# Designing an antibody against an integrase

The site on this Planctomycetota integrase poses a mixed chemical problem. Its largely helical surface places acidic side chains among arginines, amides and aromatic rings, so a binder must cover nonpolar patches without leaving nearby polar groups stranded. All structures and outcomes described here are computed, not measured.

Target sequence: MKKHEWREKTEDGGVRLVTATRHAGKWALQSRLKSEMEWTKFPTIPLEDLEALREVIWNKYQRSRVPHGHVLEIDQLIERAKN

Starting antibody Fv: VH: QVQLVQSGAEVKKPGSSVKVSCKASGGSLRRLTLGWVRQAPGQGLEWVGSVLRVTDDTNYARKFQGRVTITADKSSNIAYMELTSLRFEDTAVYYCARFGPPTPDSSNPNKYKPNEVWGQGTTVTVSS VL: QSALTQPPSASGSPGQSVTISCTGTYNDVGNQNFVSWYQQHAGKVPKLMIFEVSKRASGVPDRFSGSKSGNTASLTVSGLQAEDEADYYCSSIDNSNGHYVFGGGTKLTVL

Predicted complex (target, then binder):
Amino acid sequence: MKKHEWREKTEDGGVRLVTATRHAGKWALQSRLKSEMEWTKFPTIPLEDLEALREVIWNKYQRSRVPHGHVLEIDQLIERAKN
Amino acid sequence: QVQLVQSGAEVKKPGSSVKVSCKASGGSLRRLTLGWVRQAPGQGLEWVGSVLRVTDDTNYARKFQGRVTITADKSSNIAYMELTSLRFEDTAVYYCARFGPPTPDSSNPNKYKPNEVWGQGTTVTVSS
Amino acid sequence: QSALTQPPSASGSPGQSVTISCTGTYNDVGNQNFVSWYQQHAGKVPKLMIFEVSKRASGVPDRFSGSKSGNTASLTVSGLQAEDEADYYCSSIDNSNGHYVFGGGTKLTVL
């Protein structure tokens, strides 16, 4: 299982925590506002989150921390999300 | 089209600091790898450092470690490079650049497009 | 010094081919495929020509090509034209630390 985490500032100044995981070739994503207790799971990963994930895993790929195949999987998910 | 527009030329004294800004238009800096590259007069390109905006992870060239800080204001879409303890040899044009990964073409996913944009450069002159 | 090594100059006549070398180490050229080439005309910002060793950026003519063998990357300009007169820089990423590195540059003169 591979785990990728980041945080981003929301428009109202809050913080959104994001966790993406890969298990058995399948990607899952959840997020939570830092001010809240519960995580939201996404049955279909939103396009904006897929694009953020791609930036994170590309940086890791350049440092040999993840295989190129993970980048290709995310690119396929991005393409499907645009359709 | 994303464009990177940098702040104006600066003249600084040795020992002082400079902070150069880089504003994105036509796109967001929120999820980009943003780098800074400098070029002294008559010299080649030299990487200063970069930040991955998604995680705010920074990476600085060894030569600049301890003197450079790269930051970004996600709400205003502006990134900054601050260089301290300026020396005469820091006189250069400083570029910001987005070194984004190649992206698939939405109409042909087997083809990739580079996702790289350079600012116009900011001349920093260090003189007494 | 971790800079990539390029010849300081190269030249050719119109219509000829010129190859510019870029030599680094195993960690920045030999074991990975993130070599890029930039063209810089005097007083202008650098323009990306080649990325990922051999891929042409948008709008770059087919006469620009890139390759790699061992720890050396190469940019070949065929059918040399006057507008190709510029400085050319290679760049890569050192796999061990994630640092970007540039070559010292090559001034290409069209005779």

Numbering is sequential along each chain. Binder residues are marked VH or VL, and unmarked residues belong to the target. Each variant is built from the best design so far and compared with it.

## 1. VH L32R and VH T33H

VH Leu32 and VH Thr33, in CDR-H1, both graze Glu55. Would these replacements disrupt binding?

Yes, severe disruption is predicted, and no reliable pose emerges. A nearby acid apparently does not guarantee that arginine or histidine will fit, though neither replacement can be blamed alone.

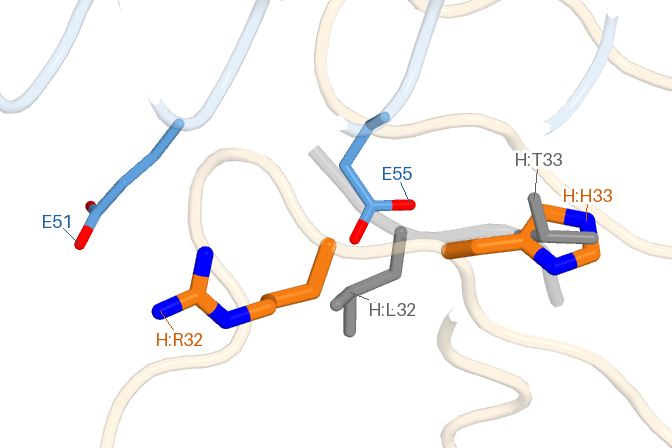
VH L32R and VH T33H beside Glu51 and Glu55, with old side chains gray, new ones orange and target residues blue. Only one of the repeated predictions is pictured each time, with dashes for its possible hydrogen bonds; the discussion ignores those that don't recur across predictions.

## 2. VH D105T and VH Y112F

In CDR-H3, VH Asp105 has no lasting target contact, while VH Tyr112 hydrogen-bonds to Asp75. With these replacements, would the complex be more or less stable?

Much less stable, the prediction says, with no dependable binding geometry. Phenylalanine lacks the hydroxyl that meets Asp75, which may matter, as may a change in loop shape from the threonine.

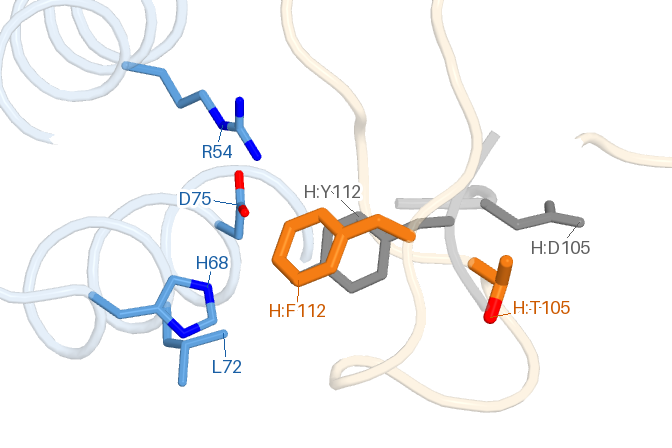
VH D105T and VH Y112F with Arg54, His68, Leu72 and Asp75.

## 3. VH T33R and VH L52I

VH Thr33 brushes Glu55, and VH Leu52 in CDR-H2 rests against Glu55 and Asn59. What happens to affinity when both are replaced?

Predicted affinity falls sharply, and the binder's placement becomes uncertain. Arginine's broad tip or isoleucine's branching near the backbone may fit poorly against this helix.

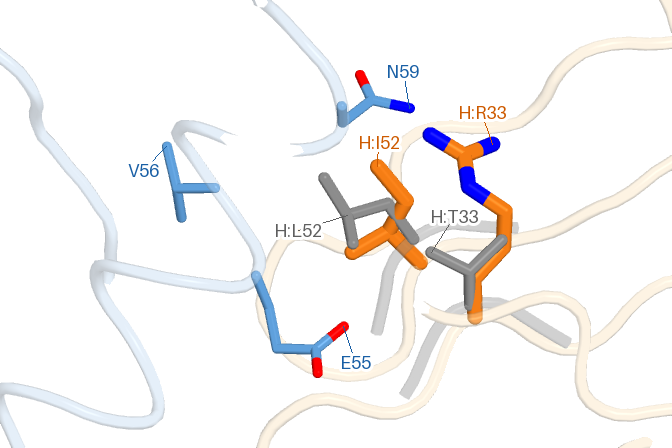
VH T33R and VH L52I, laid onto the earlier pose, with Glu55, Val56 and Asn59.

## 4. VH L32W and VH S106Y

VH Leu32 grazes Glu55, while VH Ser106 in CDR-H3 has no regular target partner. Would two aromatic replacements disrupt binding?

No, predicted binding looks undisturbed, and the starting design stays. VH Trp32 still only grazes Glu55, and VH Tyr106 leans on Glu79. Salt bridges form from VH Arg30 to Glu48 and VH Arg98 to Glu55, but VH Tyr112 loses its bond to Asp75. Gains and losses may cancel.

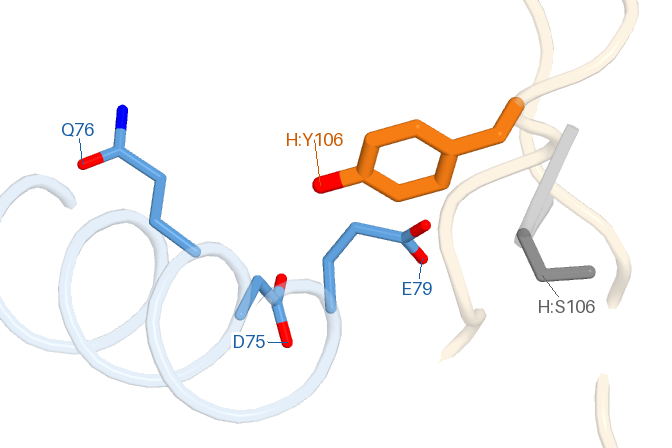
VH S106Y with Asp75, Gln76 and Glu79, the old binder laid onto the new pose.

## 5. VH S106R and VL G98T

VH Ser106 makes no consistent contact, and VL Gly98 in CDR-L3 just reaches Arg63. Would these replacements leave the complex more or less stable?

Less stable in the prediction, with no pose firm enough to explain why. Threonine might restrict a turn that glycine allows, or the arginine might be poorly placed.

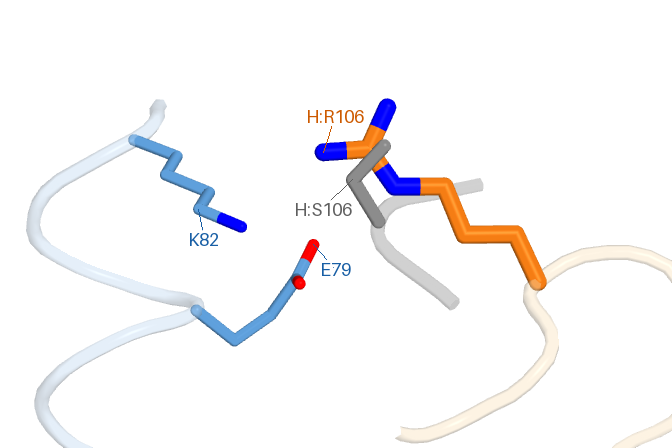
VH S106R, laid onto the earlier pose, with Glu79 and Lys82.

## 6. VH Y112R and VL N31R

VH Tyr112 hydrogen-bonds to Asp75, while VL Asn31 in CDR-L1 has no lasting contact. What happens to affinity when both become arginine?

Predicted affinity rises greatly, making this the best design so far. VH Arg112 sits near the like-charged Arg54 and VL Arg31 only brushes Ser64, which hardly explains the gain. Elsewhere, VH Arg98 forms a salt bridge with Glu55, VH Pro104 meets Arg54 and VH Ser106 meets Asp75. CDR-H3 may settle better, and added positive charge may suit this acidic site.

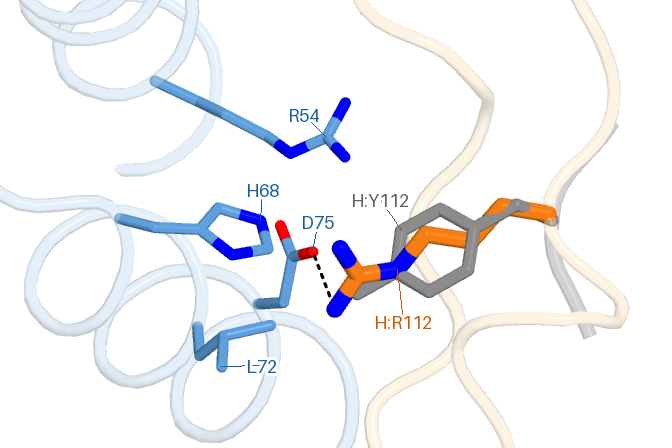
VH Y112R with Arg54, His68, Leu72 and Asp75.

## 7. VH L32N and VL F34Q

VH Leu32 grazes Glu55, and VL Phe34 in CDR-L1 lies against Trp58, Tyr61 and Gln62. Would two amide replacements disrupt binding?

Yes, predicted binding is badly disrupted, and no trustworthy pose remains. Polar glutamine is plausibly a poor cover for the target's aromatic rings, although this variant does not isolate it.

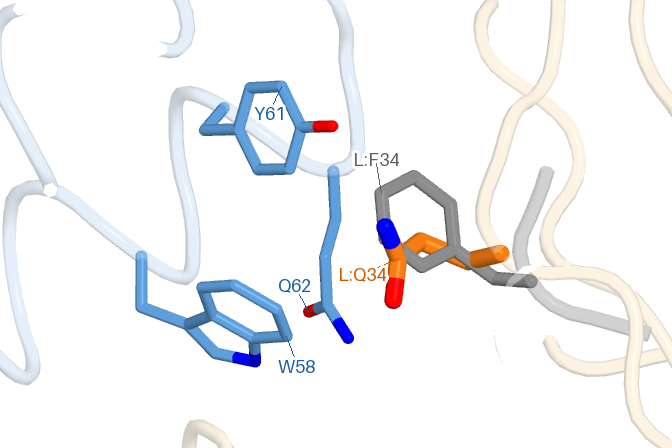
VL F34Q with Trp58, Tyr61 and Gln62.

## 8. VH T33K and VL F34L

VH Thr33 now hydrogen-bonds to Asn59, and VL Phe34 covers Trp58, Tyr61 and Gln62. If lysine and leucine go in, is the complex more or less stable?

More stable, as modelled, and this becomes the best design so far. VH Lys33 bonds to both Asn59 and Gln62, while VL Leu34 keeps all three packing partners. VL Gln32 gains bonds to Ser64 and the Tyr61 backbone as VL Asn95 loses those to Ser64 and the Arg63 backbone. Lysine's slender reach may help, and the smaller leucine may let CDR-L1 approach more closely.

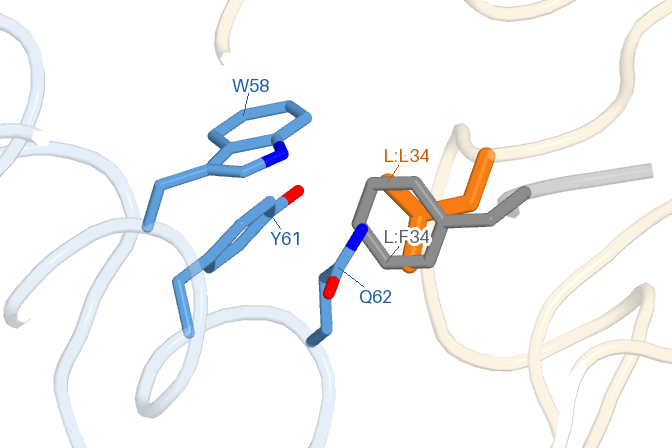
VL F34L with Trp58, Tyr61 and Gln62.

## 9. VH V54F and VL N97D

VH Val54 in CDR-H2 nestles among Trp6, Ala52, Glu55 and Val56, while VL Asn97 in CDR-L3 skims Arg63. What happens to affinity with these replacements?

Predicted affinity holds steady, and neither is kept. VH Phe54 touches the same four residues, and VL Asp97 forms no salt bridge with Arg63. The extra bulk and charge seem to find nothing new.

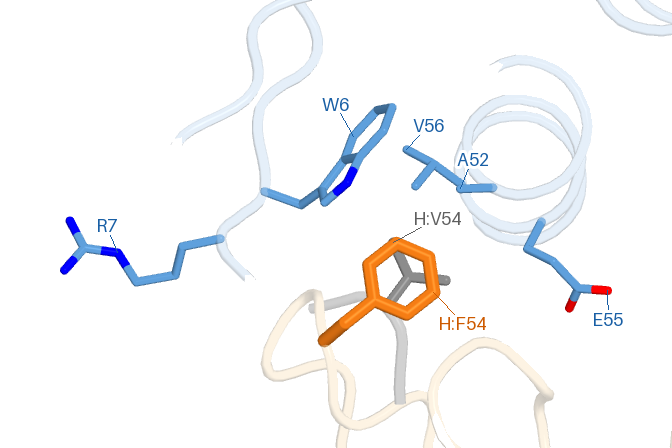
VH V54F with Trp6, Ala52, Glu55 and Val56.

## 10. VH R112Y and VL Q32Y

VH Arg112 now forms a salt bridge with Asp75. VL Gln32 rests on Tyr61 and bonds to its backbone and to Ser64. Would two tyrosines disrupt binding?

Yes, predicted binding weakens. VH Tyr112 offers Asp75 only a hydrogen bond. VL Tyr32 retains the Tyr61 packing and Ser64 bond but loses the backbone bond. Either sacrifice could account for the decline.

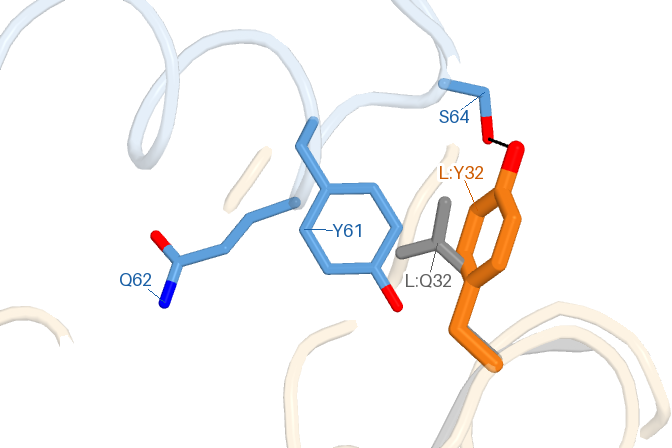
VL Q32Y with Tyr61, Gln62 and Ser64.

## 11. VH V54Y and VL L34P

VH Val54 contacts Trp6, Ala52, Glu55 and Val56, and VL Leu34 covers Trp58, Tyr61 and Gln62. Would the complex be more or less stable after these replacements?

Far less stable, by prediction, with no settled pose. Proline may distort CDR-L1 and uncover the aromatic patch. Since phenylalanine appears tolerated at VH position 54, any cost from tyrosine probably involves its hydroxyl.

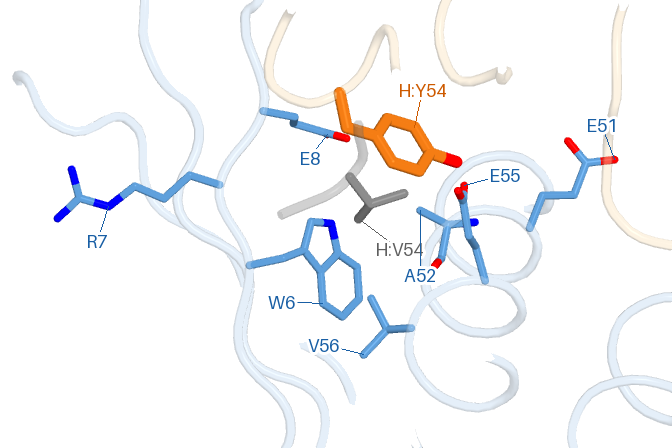
VH V54Y with Trp6, Glu8, Ala52, Glu55 and Val56.

## 12. VH L32N and VL Y100K

VH Leu32 lightly touches Glu55, as VL Tyr100 in CDR-L3 does Gln62. What happens to affinity when these replacements are introduced?

Computed affinity holds steady, and neither is carried forward. VH Asn32 hydrogen-bonds to Glu55, and VL Lys100 has no lasting contact. VH Arg98 loses its salt bridge to Glu55, perhaps offsetting the new bond, while VH Arg31 trades Glu8 for Glu51. Tolerance of VH L32N here points to VL F34Q as the likelier problem in variant 7.

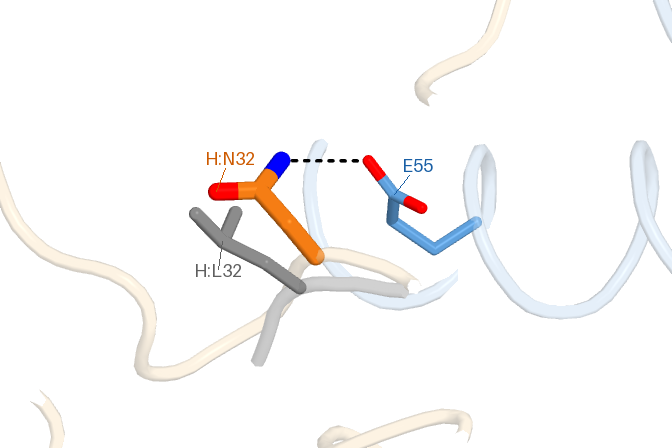
VH L32N with Glu55.

## 13. VH R98Y and VH G100S

In CDR-H3, VH Arg98 forms a salt bridge with Glu55, and VH Gly100 skims Trp58. Would these replacements disrupt binding?

Yes, a large loss is predicted. VH Tyr98 has no consistent target contact, although VH Ser100 hydrogen-bonds to Glu55. VH Arg31 also loses Glu8, and VL Leu34 loses Tyr61. A neutral hydroxyl may substitute poorly for the charge pair, or serine may shift the loop.

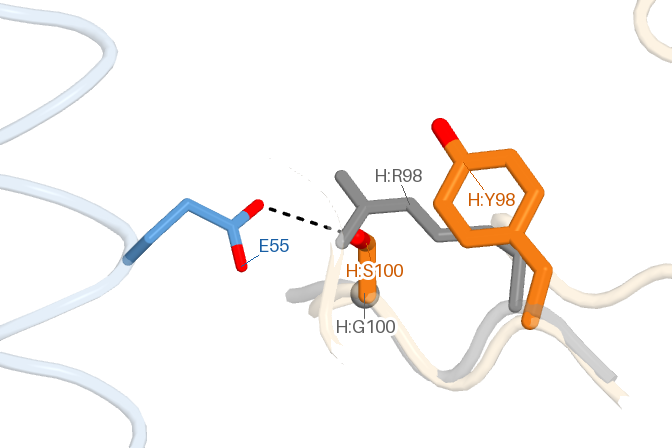
VH R98Y and VH G100S with Glu55.

## 14. VH L32I and VH T103N

VH Leu32 grazes Glu55, and VH Thr103 in CDR-H3 leans on Arg54. With both replaced, would the complex be more or less stable?

About equally stable in the prediction, so the best design so far stands. VH Ile32 remains marginal to the interface, and VH Asn103 exchanges packing for a hydrogen bond to Arg54, apparently an even trade.

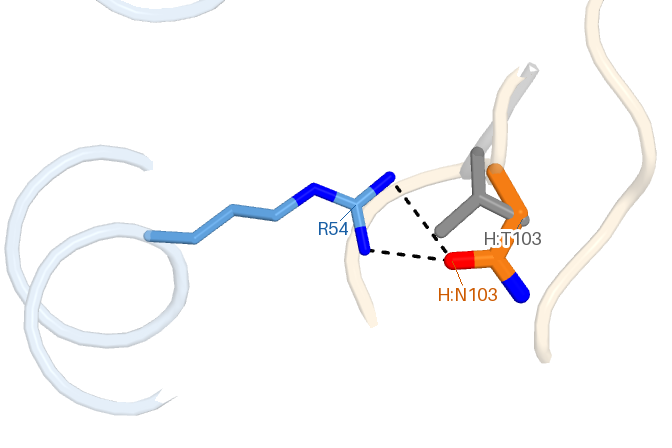
VH T103N with Arg54.

## 15. VH R31Q and VH P102K

VH Arg31 in CDR-H1, though near Arg16, forms salt bridges with Glu8 and Glu48, bonds to the Glu48 backbone and touches Ala52. VH Pro102 in CDR-H3 lies against Trp58. What happens to affinity with these replacements?

Predicted affinity falls steeply, and the binder cannot be placed reliably. Glutamine cannot form salt bridges and lysine lacks proline's rigid ring, so either could be responsible.

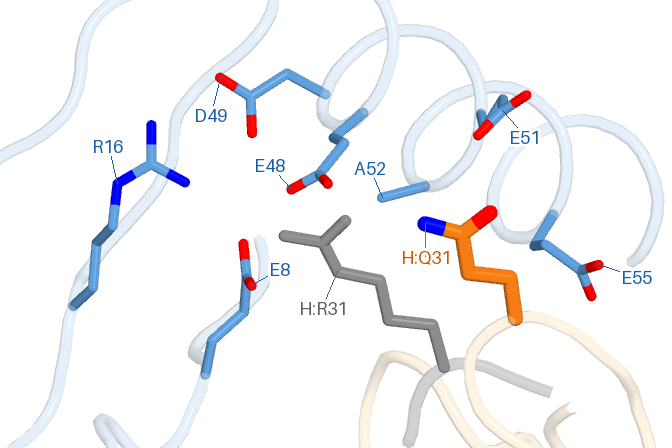
VH R31Q with Glu8, Arg16, Glu48 and Ala52.

## What this target wants from a binder

Variant 8 is the best overall and is predicted to bind far better than the starting design. It carries VH T33K, VH Y112R, VL N31R and VL F34L.

Final sequence: VH: QVQLVQSGAEVKKPGSSVKVSCKASGGSLRRLKLGWVRQAPGQGLEWVGSVLRVTDDTNYARKFQGRVTITADKSSNIAYMELTSLRFEDTAVYYCARFGPPTPDSSNPNKRKPNEVWGQGTTVTVSS VL: QSALTQPPSASGSPGQSVTISCTGTYNDVGRQNLVSWYQQHAGKVPKLMIFEVSKRASGVPDRFSGSKSGNTASLTVSGLQAEDEADYYCSSIDNSNGHYVFGGGTKLTVL

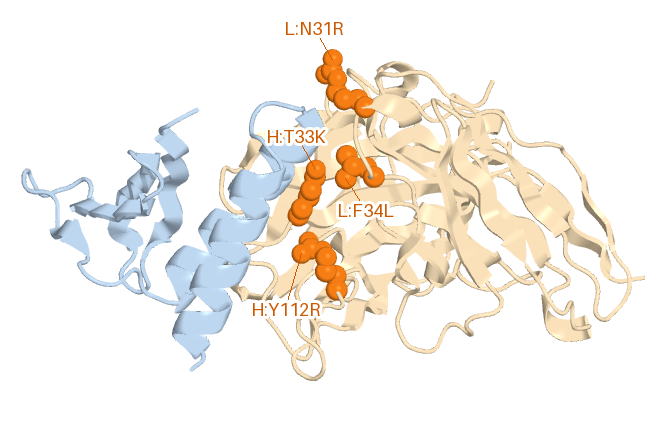
The whole final complex, with the target pale blue, the binder pale orange and side chains that differ from the start as orange spheres.

Because replacements come in pairs, individual preferences are inferred. The predictions favor well-placed positive charges facing the target's acids: VH Arg30 and VH Arg31 at Glu8, the latter also at Glu48, VH Arg98 at Glu55 and VH Arg112 at Asp75. They also favor hydrogen-bonding side chains with reach, namely VH Lys33 at Asn59 and Gln62, VL Arg31 at Ser64, and VL Gln32 at Ser64 and the Tyr61 backbone.

The aromatic patches appear to need nonpolar cover. VL Leu34 spans Trp58 and Tyr61, VH Pro101 and VH Pro102 meet Trp58, and valine or phenylalanine at VH position 54 meets Trp6. VH position 32 accepts several side chains without evident gain.

The predictions argue against removing the salt-bridging arginines, putting glutamine or proline at VL position 34, and adding positive charge indiscriminately, since variants with arginine at VH position 32, 33 or 106 all fare worse.